# Design review of an antibody Fv against Dred_2035

The target was UPF0102 protein Dred_2035, from Bacillota.

Target sequence: MSIQRKALGNKGEEEACKYIQNLGYNIMERNYRCKIGELDIIAWDPVGMLVFLEVRSRSGRAFGVPEESVNYRKQNKLRMLAQQFLLTKSEFAKISCRFDVIGVYFNKEGSVQEIKHIKNAL

Starting Fv, numbered sequentially along each chain: VH: EVQLVQSGAEVKKPGESLKISCKGSGYGADLLVVGWVRQMPGKGLEWMGIIATEESETRYSPSFQGQVTISADKSISTAYLQWSSLKASDTAMYYCARVPPGSPYPPAYDYWGQGTLVTVSS VL: QSVLTQPPSVSGAPGQRVTISCTGSSSRNSSYVYVHWYQQLPGTAPKLLIYGYSNRASGVPDRFSGSKSGTSASLAITGLQSEDEADYYCQSLDGSQPTQVFGGGTKLTVL

Computed backbone of the complex, before any changes:
Amino acid sequence: MSIQRKALGNKGEEEACKYIQNLGYNIMERNYRCKIGELDIIAWDPVGMLVFLEVRSRSGRAFGVPEESVNYRKQNKLRMLAQQFLLTKSEFAKISCRFDVIGVYFNKEGSVQEIKHIKNAL
Amino acid sequence: EVQLVQSGAEVKKPGESLKISCKGSGYGADLLVVGWVRQMPGKGLEWMGIIATEESETRYSPSFQGQVTISADKSISTAYLQWSSLKASDTAMYYCARVPPGSPYPPAYDYWGQGTLVTVSS
Amino acid sequence: QSVLTQPPSVSGAPGQRVTISCTGSSSRNSSYVYVHWYQQLPGTAPKLLIYGYSNRASGVPDRFSGSKSGTSASLAITGLQSEDEADYYCQSLDGSQPTQVFGGGTKLTVL
Repeated sequence: MSIQRKALGNKGEEEACKYIQNLGYNIMERNYRCKIGELDIIAWDPVGMLVFLEVRSRSGRAFGVPEESVNYRKQNKLRMLAQQFLLTKSEFAKISCRFDVIGVYFNKEGSVQEIKHIKNAL
Repeated sequence: EVQLVQSGAEVKKPGESLKISCKGSGYGADLLVVGWVRQMPGKGLEWMGIIATEESETRYSPSFQGQVTISADKSISTAYLQWSSLKASDTAMYYCARVPPGSPYPPAYDYWGQGTLVTVSS
Repeated sequence: QSVLTQPPSVSGAPGQRVTISCTGSSSRNSSYVYVHWYQQLPGTAPKLLIYGYSNRASGVPDRFSGSKSGTSASLAITGLQSEDEADYYCQSLDGSQPTQVFGGGTKLTVL
């Protein structure tokens, strides 16, 4: 993984965190990892829904476009990761949850051009 | 400094509709997340529900689901609580309250309106 | 919906320490779910006193403190004063639902 691609992803995650915090979300964890993979952000939405958020970053020359989510393999992986997280937190065994995707688009100068927040992307 | 100003006391008859308001004022007057609380005469506080005004997302206590409507107009920093048909048992004090940025979960309410007394009698 | 249980009343003489408990019906106290405390003086709106178990809200004297012990939260008031006479409410989640709840309230009388 190039240093520039990792830096873009890290910057995108920081901007996504700022974005949801300004909407009243409460971030519970970032970069949750287990054997299956990684969840980018785990948060409470402003009205108390548990939300798992995947962040996708793009620049004007980036490959592809952040999606509202049509990749079934990625969706299944996210569901498995969420299930693993909930199993480690017995207090959340019956809690309702949601999956969102946040696309962060940067302009050539490296500033945020647009943020797209797609709720219930699974 | 944030202040929440509620609409004035109301005297109504059973079956009438009512919409009361809660307006944020002061520096940073935007009401991003607002809760509503009922206090019946001589009784304790009852959480009614919460609204995230940017996304128009609501959550109601099971006791109030279908009994009231919570809404907001973010352009004027105002939240609303509404009944389509009042009952005598709706006689109570109603408070709105703000969730501050970065509140721990579940939301805390740092500023409260002065209350709106609603009296419903024939 | 779950009930947060508080004693209906507590009393103390000026200068004394009193505590008010807040106990859920569930063992689901976790590092991700907090308890908040409110003071309601007679004839007034509630006021945030303590948030996140133990953090004092702006302007709250340090004689008010909050703590967590197992599945319970406690509000402590030291150096009791006549103006502390009020109703006190805890607030948290109502068990496994994303529904908030207040405790039943505790009337503090200063003797």

All structures and binding outcomes here were computed predictions, not measurements.

## CDR-H2 and the surrounding loops

With heavy E55L/light S30R, the Fv was predicted to bind the target less readily. Heavy E55 had formed a salt bridge with target K119, whereas leucine only grazed it and target Y25 and P46. Light S30 had hydrogen-bonded to target E91, and arginine found no stable partner. Either lost polar interaction could have caused the decline.

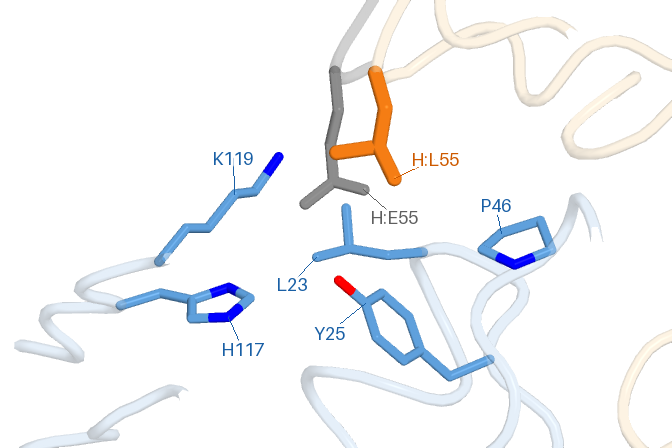
Heavy E55L near target Y25, P46 and K119, with the old side chain gray, the new one orange and target residues blue. Throughout, dashed lines are the polar contacts of just the one model drawn; the text goes by what most predictions agree on, which may be fewer bonds.

Predicted binding after heavy R59M remained comparable, so the starting design stayed the parent. Methionine still lay against target V47 but could not reproduce arginine's hydrogen bond to its backbone. That bond appeared to contribute little.

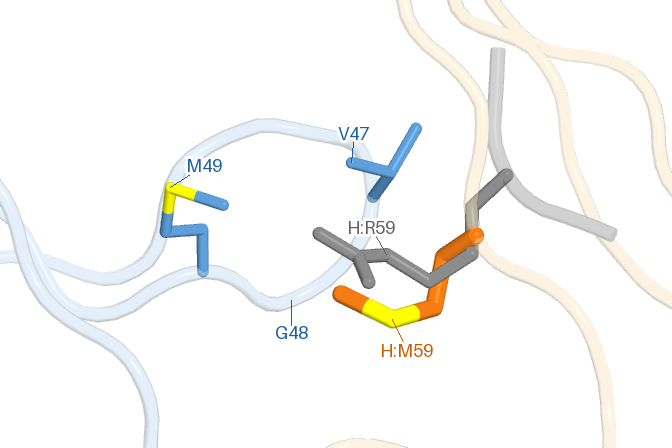
Heavy R59M beside target V47, G48 and M49.

In silico, the heavy E54V mutant's affinity improved, and it became the parent. Both side chains rested against target L23. Valine probably suited this hydrophobic neighbour better, because a carboxylate sheltered from water by leucine gets no polar interaction in return.

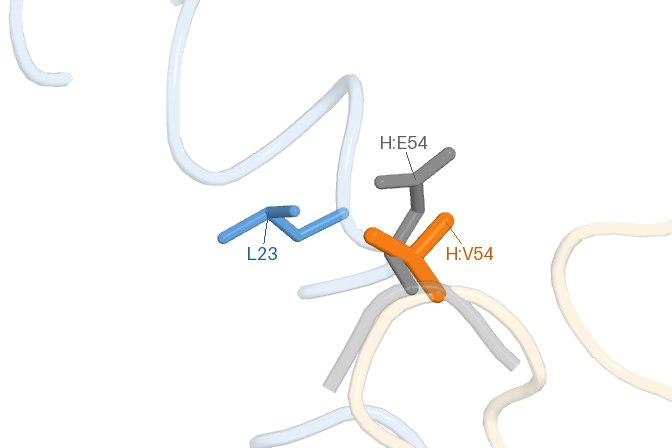
Heavy E54V beside target L23.

Heavy T58A/light R28Y was expected to leave binding as it was, and was not kept. Heavy T58 had only brushed target V47, as light R28 had target E91. Neither replacement made a lasting contact, consistent with both positions being peripheral.

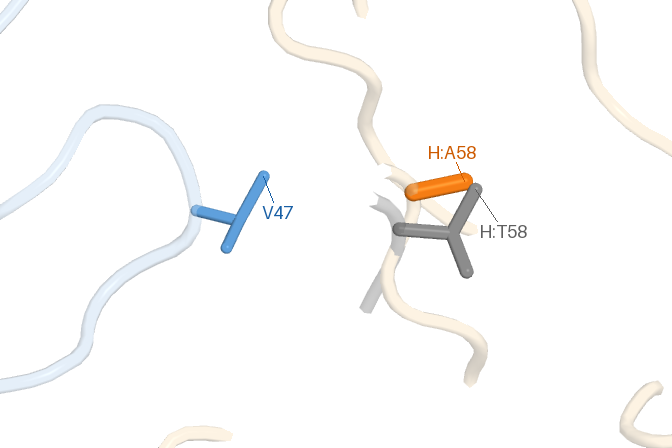
Heavy T58A near target V47.

Had heavy L32F been made, binding would probably have been severely compromised. In CDR-H1, leucine had leaned on target N22, while phenylalanine held no consistent contact. Heavy R59 also lost its hydrogen bond to target V47, but that loss had been tolerated before, so a poor fit of the larger, rigid ring seemed the likelier cause.

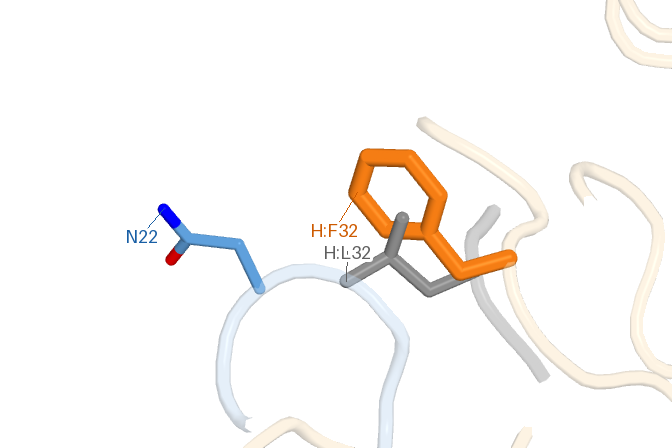
Heavy L32F near target N22.

Carrying heavy E55V/T58V, the Fv was predicted to bind far less readily. In the parent, heavy E55 touched target L23 and paired with target K119, while heavy T58 hardly reached the target. The mutant could not be placed reliably, leaving its contacts unknown. Removing the acid was a plausible cause, though the accompanying mutation could not be excluded.

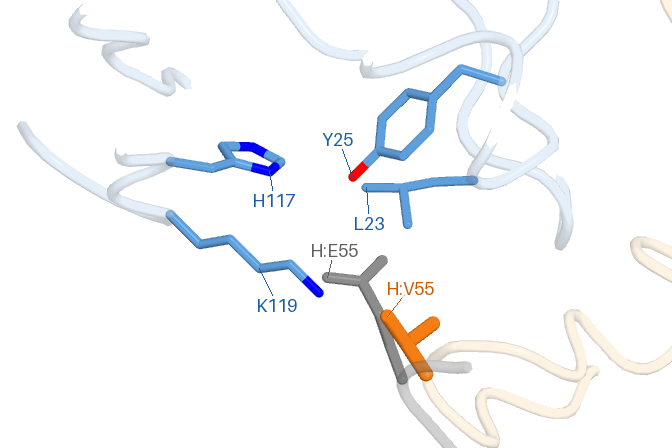
Heavy E55V with target L23, Y25, H117 and K119.

Modelled binding after heavy V54I was essentially unchanged, and valine was retained. Isoleucine met target L23 just as valine had. A small branched hydrophobic side chain apparently sufficed, with nothing gained from an extra carbon.

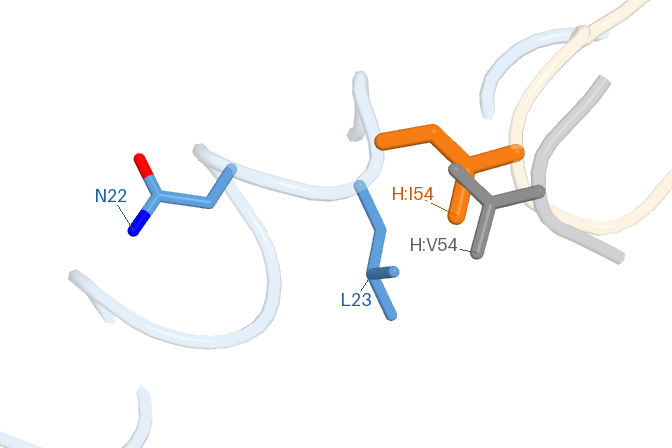
Heavy V54I beside target N22 and L23.

## CDR-L1 and the residues around target V47

The computed affinity of heavy E55D/light Y32D declined relative to the parent. Heavy D55 preserved the salt bridge to target K119 but no longer reached target L23. Light Y32 had lain against target M28, K89 and F92 and hydrogen-bonded to target E29 and K89; aspartate kept the M28 contact and formed a salt bridge with K89. Shorter side chains may have cost too much packing, though neither mutation was tested alone.

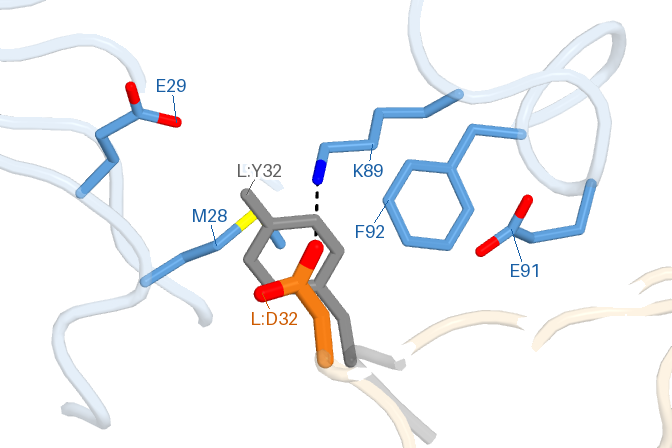
Light Y32D with target M28, E29, K89 and F92.

Heavy E57F/T58L was expected to weaken binding greatly. Heavy E57 had contacted target V47 and paired with target K119, despite sitting near the like charge of target D45. Heavy T58 had only skimmed target V47. No dependable model of the mutant complex emerged, so crowding by the two larger side chains remained a conjecture.

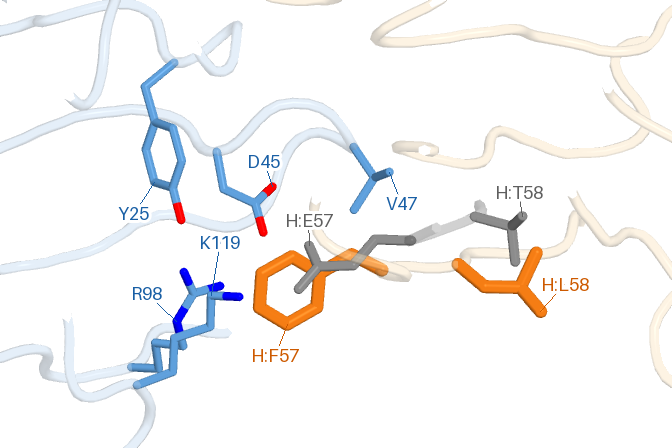
Heavy E57F/T58L with target D45, V47 and K119.

Had light Y32E been introduced, binding would probably have been unaffected, and the parent stood. Glutamate gave up tyrosine's contact with target F92 and its hydrogen bond to target E29, but stayed against target M28 and K89, forming a salt bridge with the latter. The aromatic ring therefore seemed replaceable.

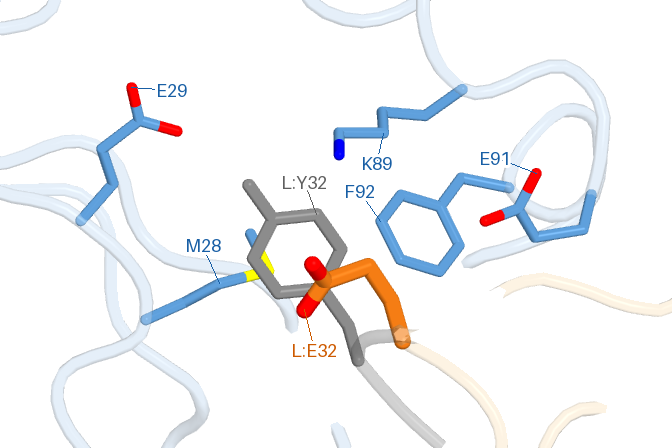
Light Y32E with target M28, E29, K89 and F92.

With heavy I50F, the Fv was predicted to engage the target much less readily. Isoleucine had sat against target V47, a natural pairing of aliphatic side chains. The mutant gave no trustworthy binding geometry, possibly because the ring took up room that the target loop needed.

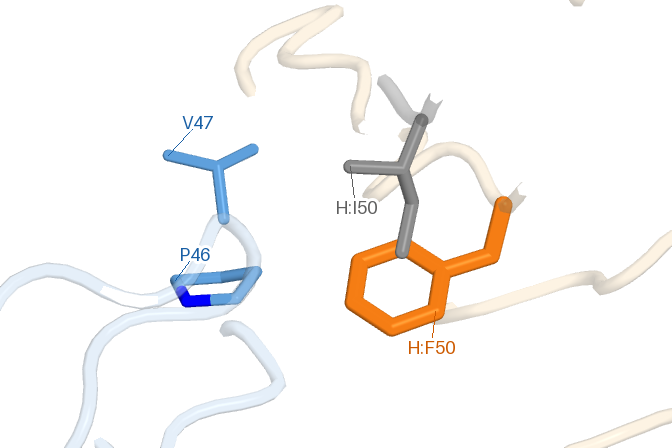
Heavy I50F with target P46 and V47.

## The CDR3 loops and the target surface at N26 and P46–G48

Computed binding after heavy P104F stayed comparable, and the mutation was not adopted. Proline and phenylalanine each made only glancing contact with target N26, so the ring added no evident packing. Light P98 lost contact with target G48 without apparent cost.

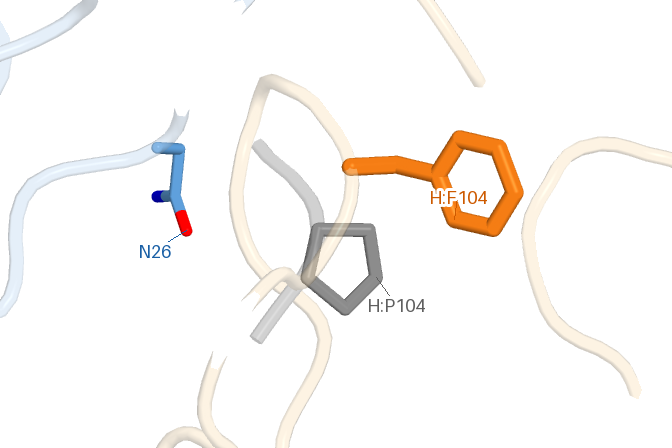
Heavy P104F near target N26.

In silico, the affinity of heavy I50Y/light P98H fell far below the parent's. The original residues had contacted target V47 and G48, respectively, and the mutant had no reliable placement. The result echoed heavy I50F, again suggesting too little room for an aromatic ring, although the histidine may have contributed.

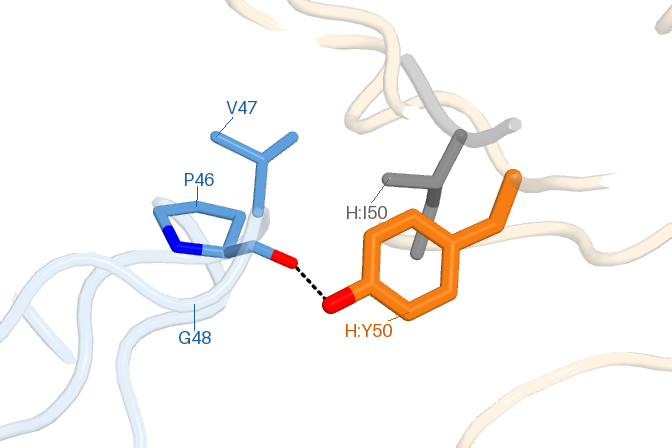
Heavy I50Y with target P46, V47 and G48.

Heavy A52G was expected to improve binding and joined heavy E54V in the parent. Alanine had pressed against target P46, whereas glycine only skirted target P46 and V47. Elsewhere, heavy L32 gained contact with target G24, and heavy E57 reached target P46 while losing its salt bridge to target K119. Removing the methyl group may have let neighbouring residues settle closer.

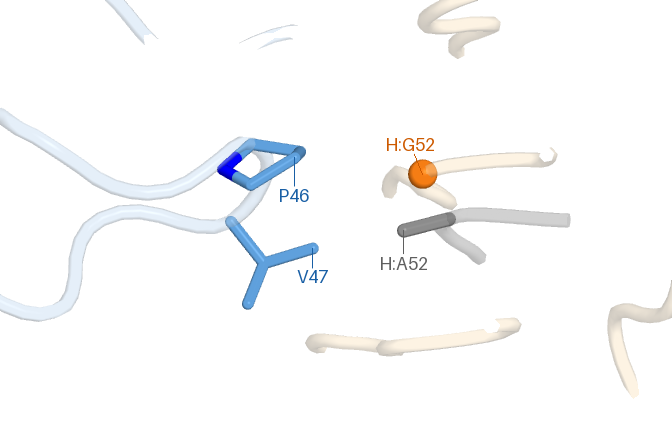
Heavy A52G beside target P46 and V47.

Had heavy P100N/light Y32V been made, binding would probably have improved, so both mutations were carried forward. Heavy P100 had lacked a stable contact, while asparagine hydrogen-bonded through its backbone to target N26. Light V32 surrendered tyrosine's contacts with target M28, E29, K89 and F92 and merely grazed target E91.

The Fv also shifted on the target. The backbone of heavy G102 replaced that of heavy S103 in bonding to target N26, and heavy P104 met target M28 and made a backbone hydrogen bond to target W44. Heavy R59 lost its bond to target V47, and heavy E57 moved clear of target D45. Releasing proline's backbone constraint might have reseated CDR-H3, but neither mutation could be credited separately.

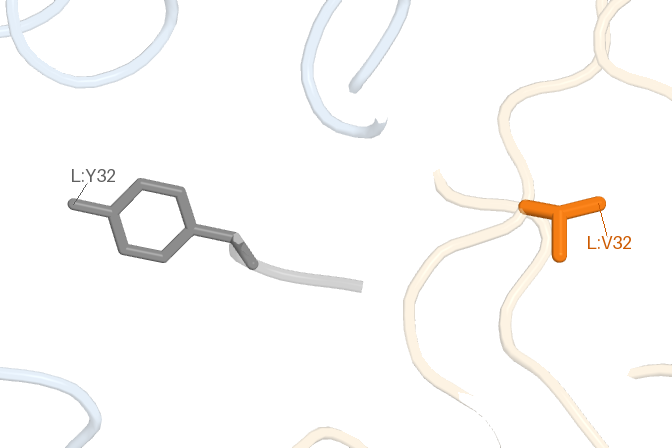
Light Y32V, with the old binder laid onto the new pose and no target residue close enough to draw.

With heavy A29S/P107H, the Fv was predicted to bind as before, and the parent was retained. Heavy position 29 had no persistent contact in either form. Heavy P107 had rested on target G48; histidine instead touched target V47 and hydrogen-bonded to the backbone of target P46 and G48. Heavy S103 regained its bond to target N26 and light S96 reached target K94, but heavy G102 and P104 lost their recently acquired interactions. Gains and losses apparently cancelled.

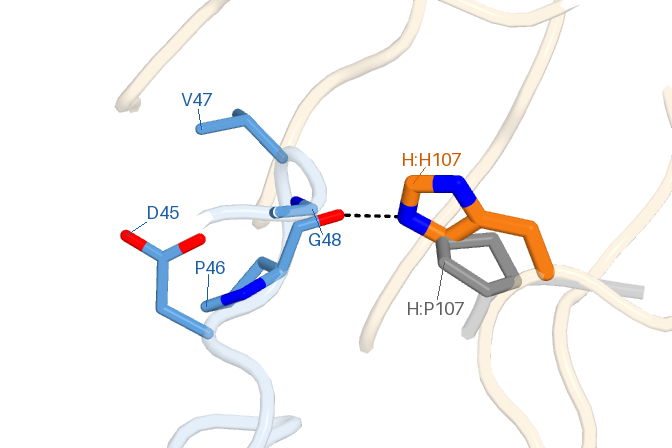
Heavy P107H beside target P46, V47 and G48.

## The interface as a whole

The best design combined heavy A52G/E54V/P100N with light Y32V. Its predicted binding was far better than that of the start, and its interface was modelled with confidence.

Final Fv: VH: EVQLVQSGAEVKKPGESLKISCKGSGYGADLLVVGWVRQMPGKGLEWMGIIGTVESETRYSPSFQGQVTISADKSISTAYLQWSSLKASDTAMYYCARVNPGSPYPPAYDYWGQGTLVTVSS VL: QSVLTQPPSVSGAPGQRVTISCTGSSSRNSSVVYVHWYQQLPGTAPKLLIYGYSNRASGVPDRFSGSKSGTSASLAITGLQSEDEADYYCQSLDGSQPTQVFGGGTKLTVL

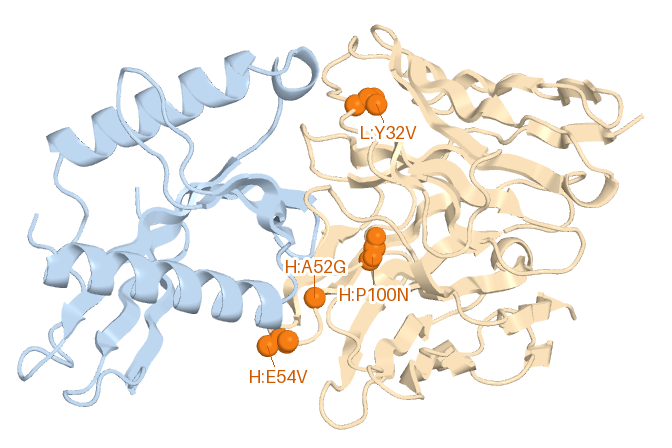
The final complex, with the target pale blue, the binder pale orange and side chains differing from the start as orange spheres.

The predictions favored a close, uncrowded fit around target P46–G48, with aliphatic isoleucine at heavy 50 and glycine at heavy 52. Heavy V33, E57, R59 and P107 and light L93 and P98 completed that surface. Nearby, they favored leucine at heavy 32 against target N22 and G24, and valine or isoleucine at heavy 54 against target L23. Glutamate looked best at heavy 55, where it reached both target L23 and K119, although every replacement there came with a second mutation.

Around target N26, M28 and W44, the favored arrangement used CDR-H3 backbone hydrogen bonds and proline packing, with heavy N100 and light V32 supported only as a pair. Light V33 and Y34 covered target W44 and F92, and the CDR-L3 backbone bonded to target S96, though those binder residues were never varied.

The predictions argued against aromatic rings at heavy 32 and 50 and, on the weaker evidence of double mutants, against shortening or neutralizing heavy E55 or placing large hydrophobic residues at heavy 57 and 58 together. Overall, they favored compact side chains matched to their neighbours over added bulk.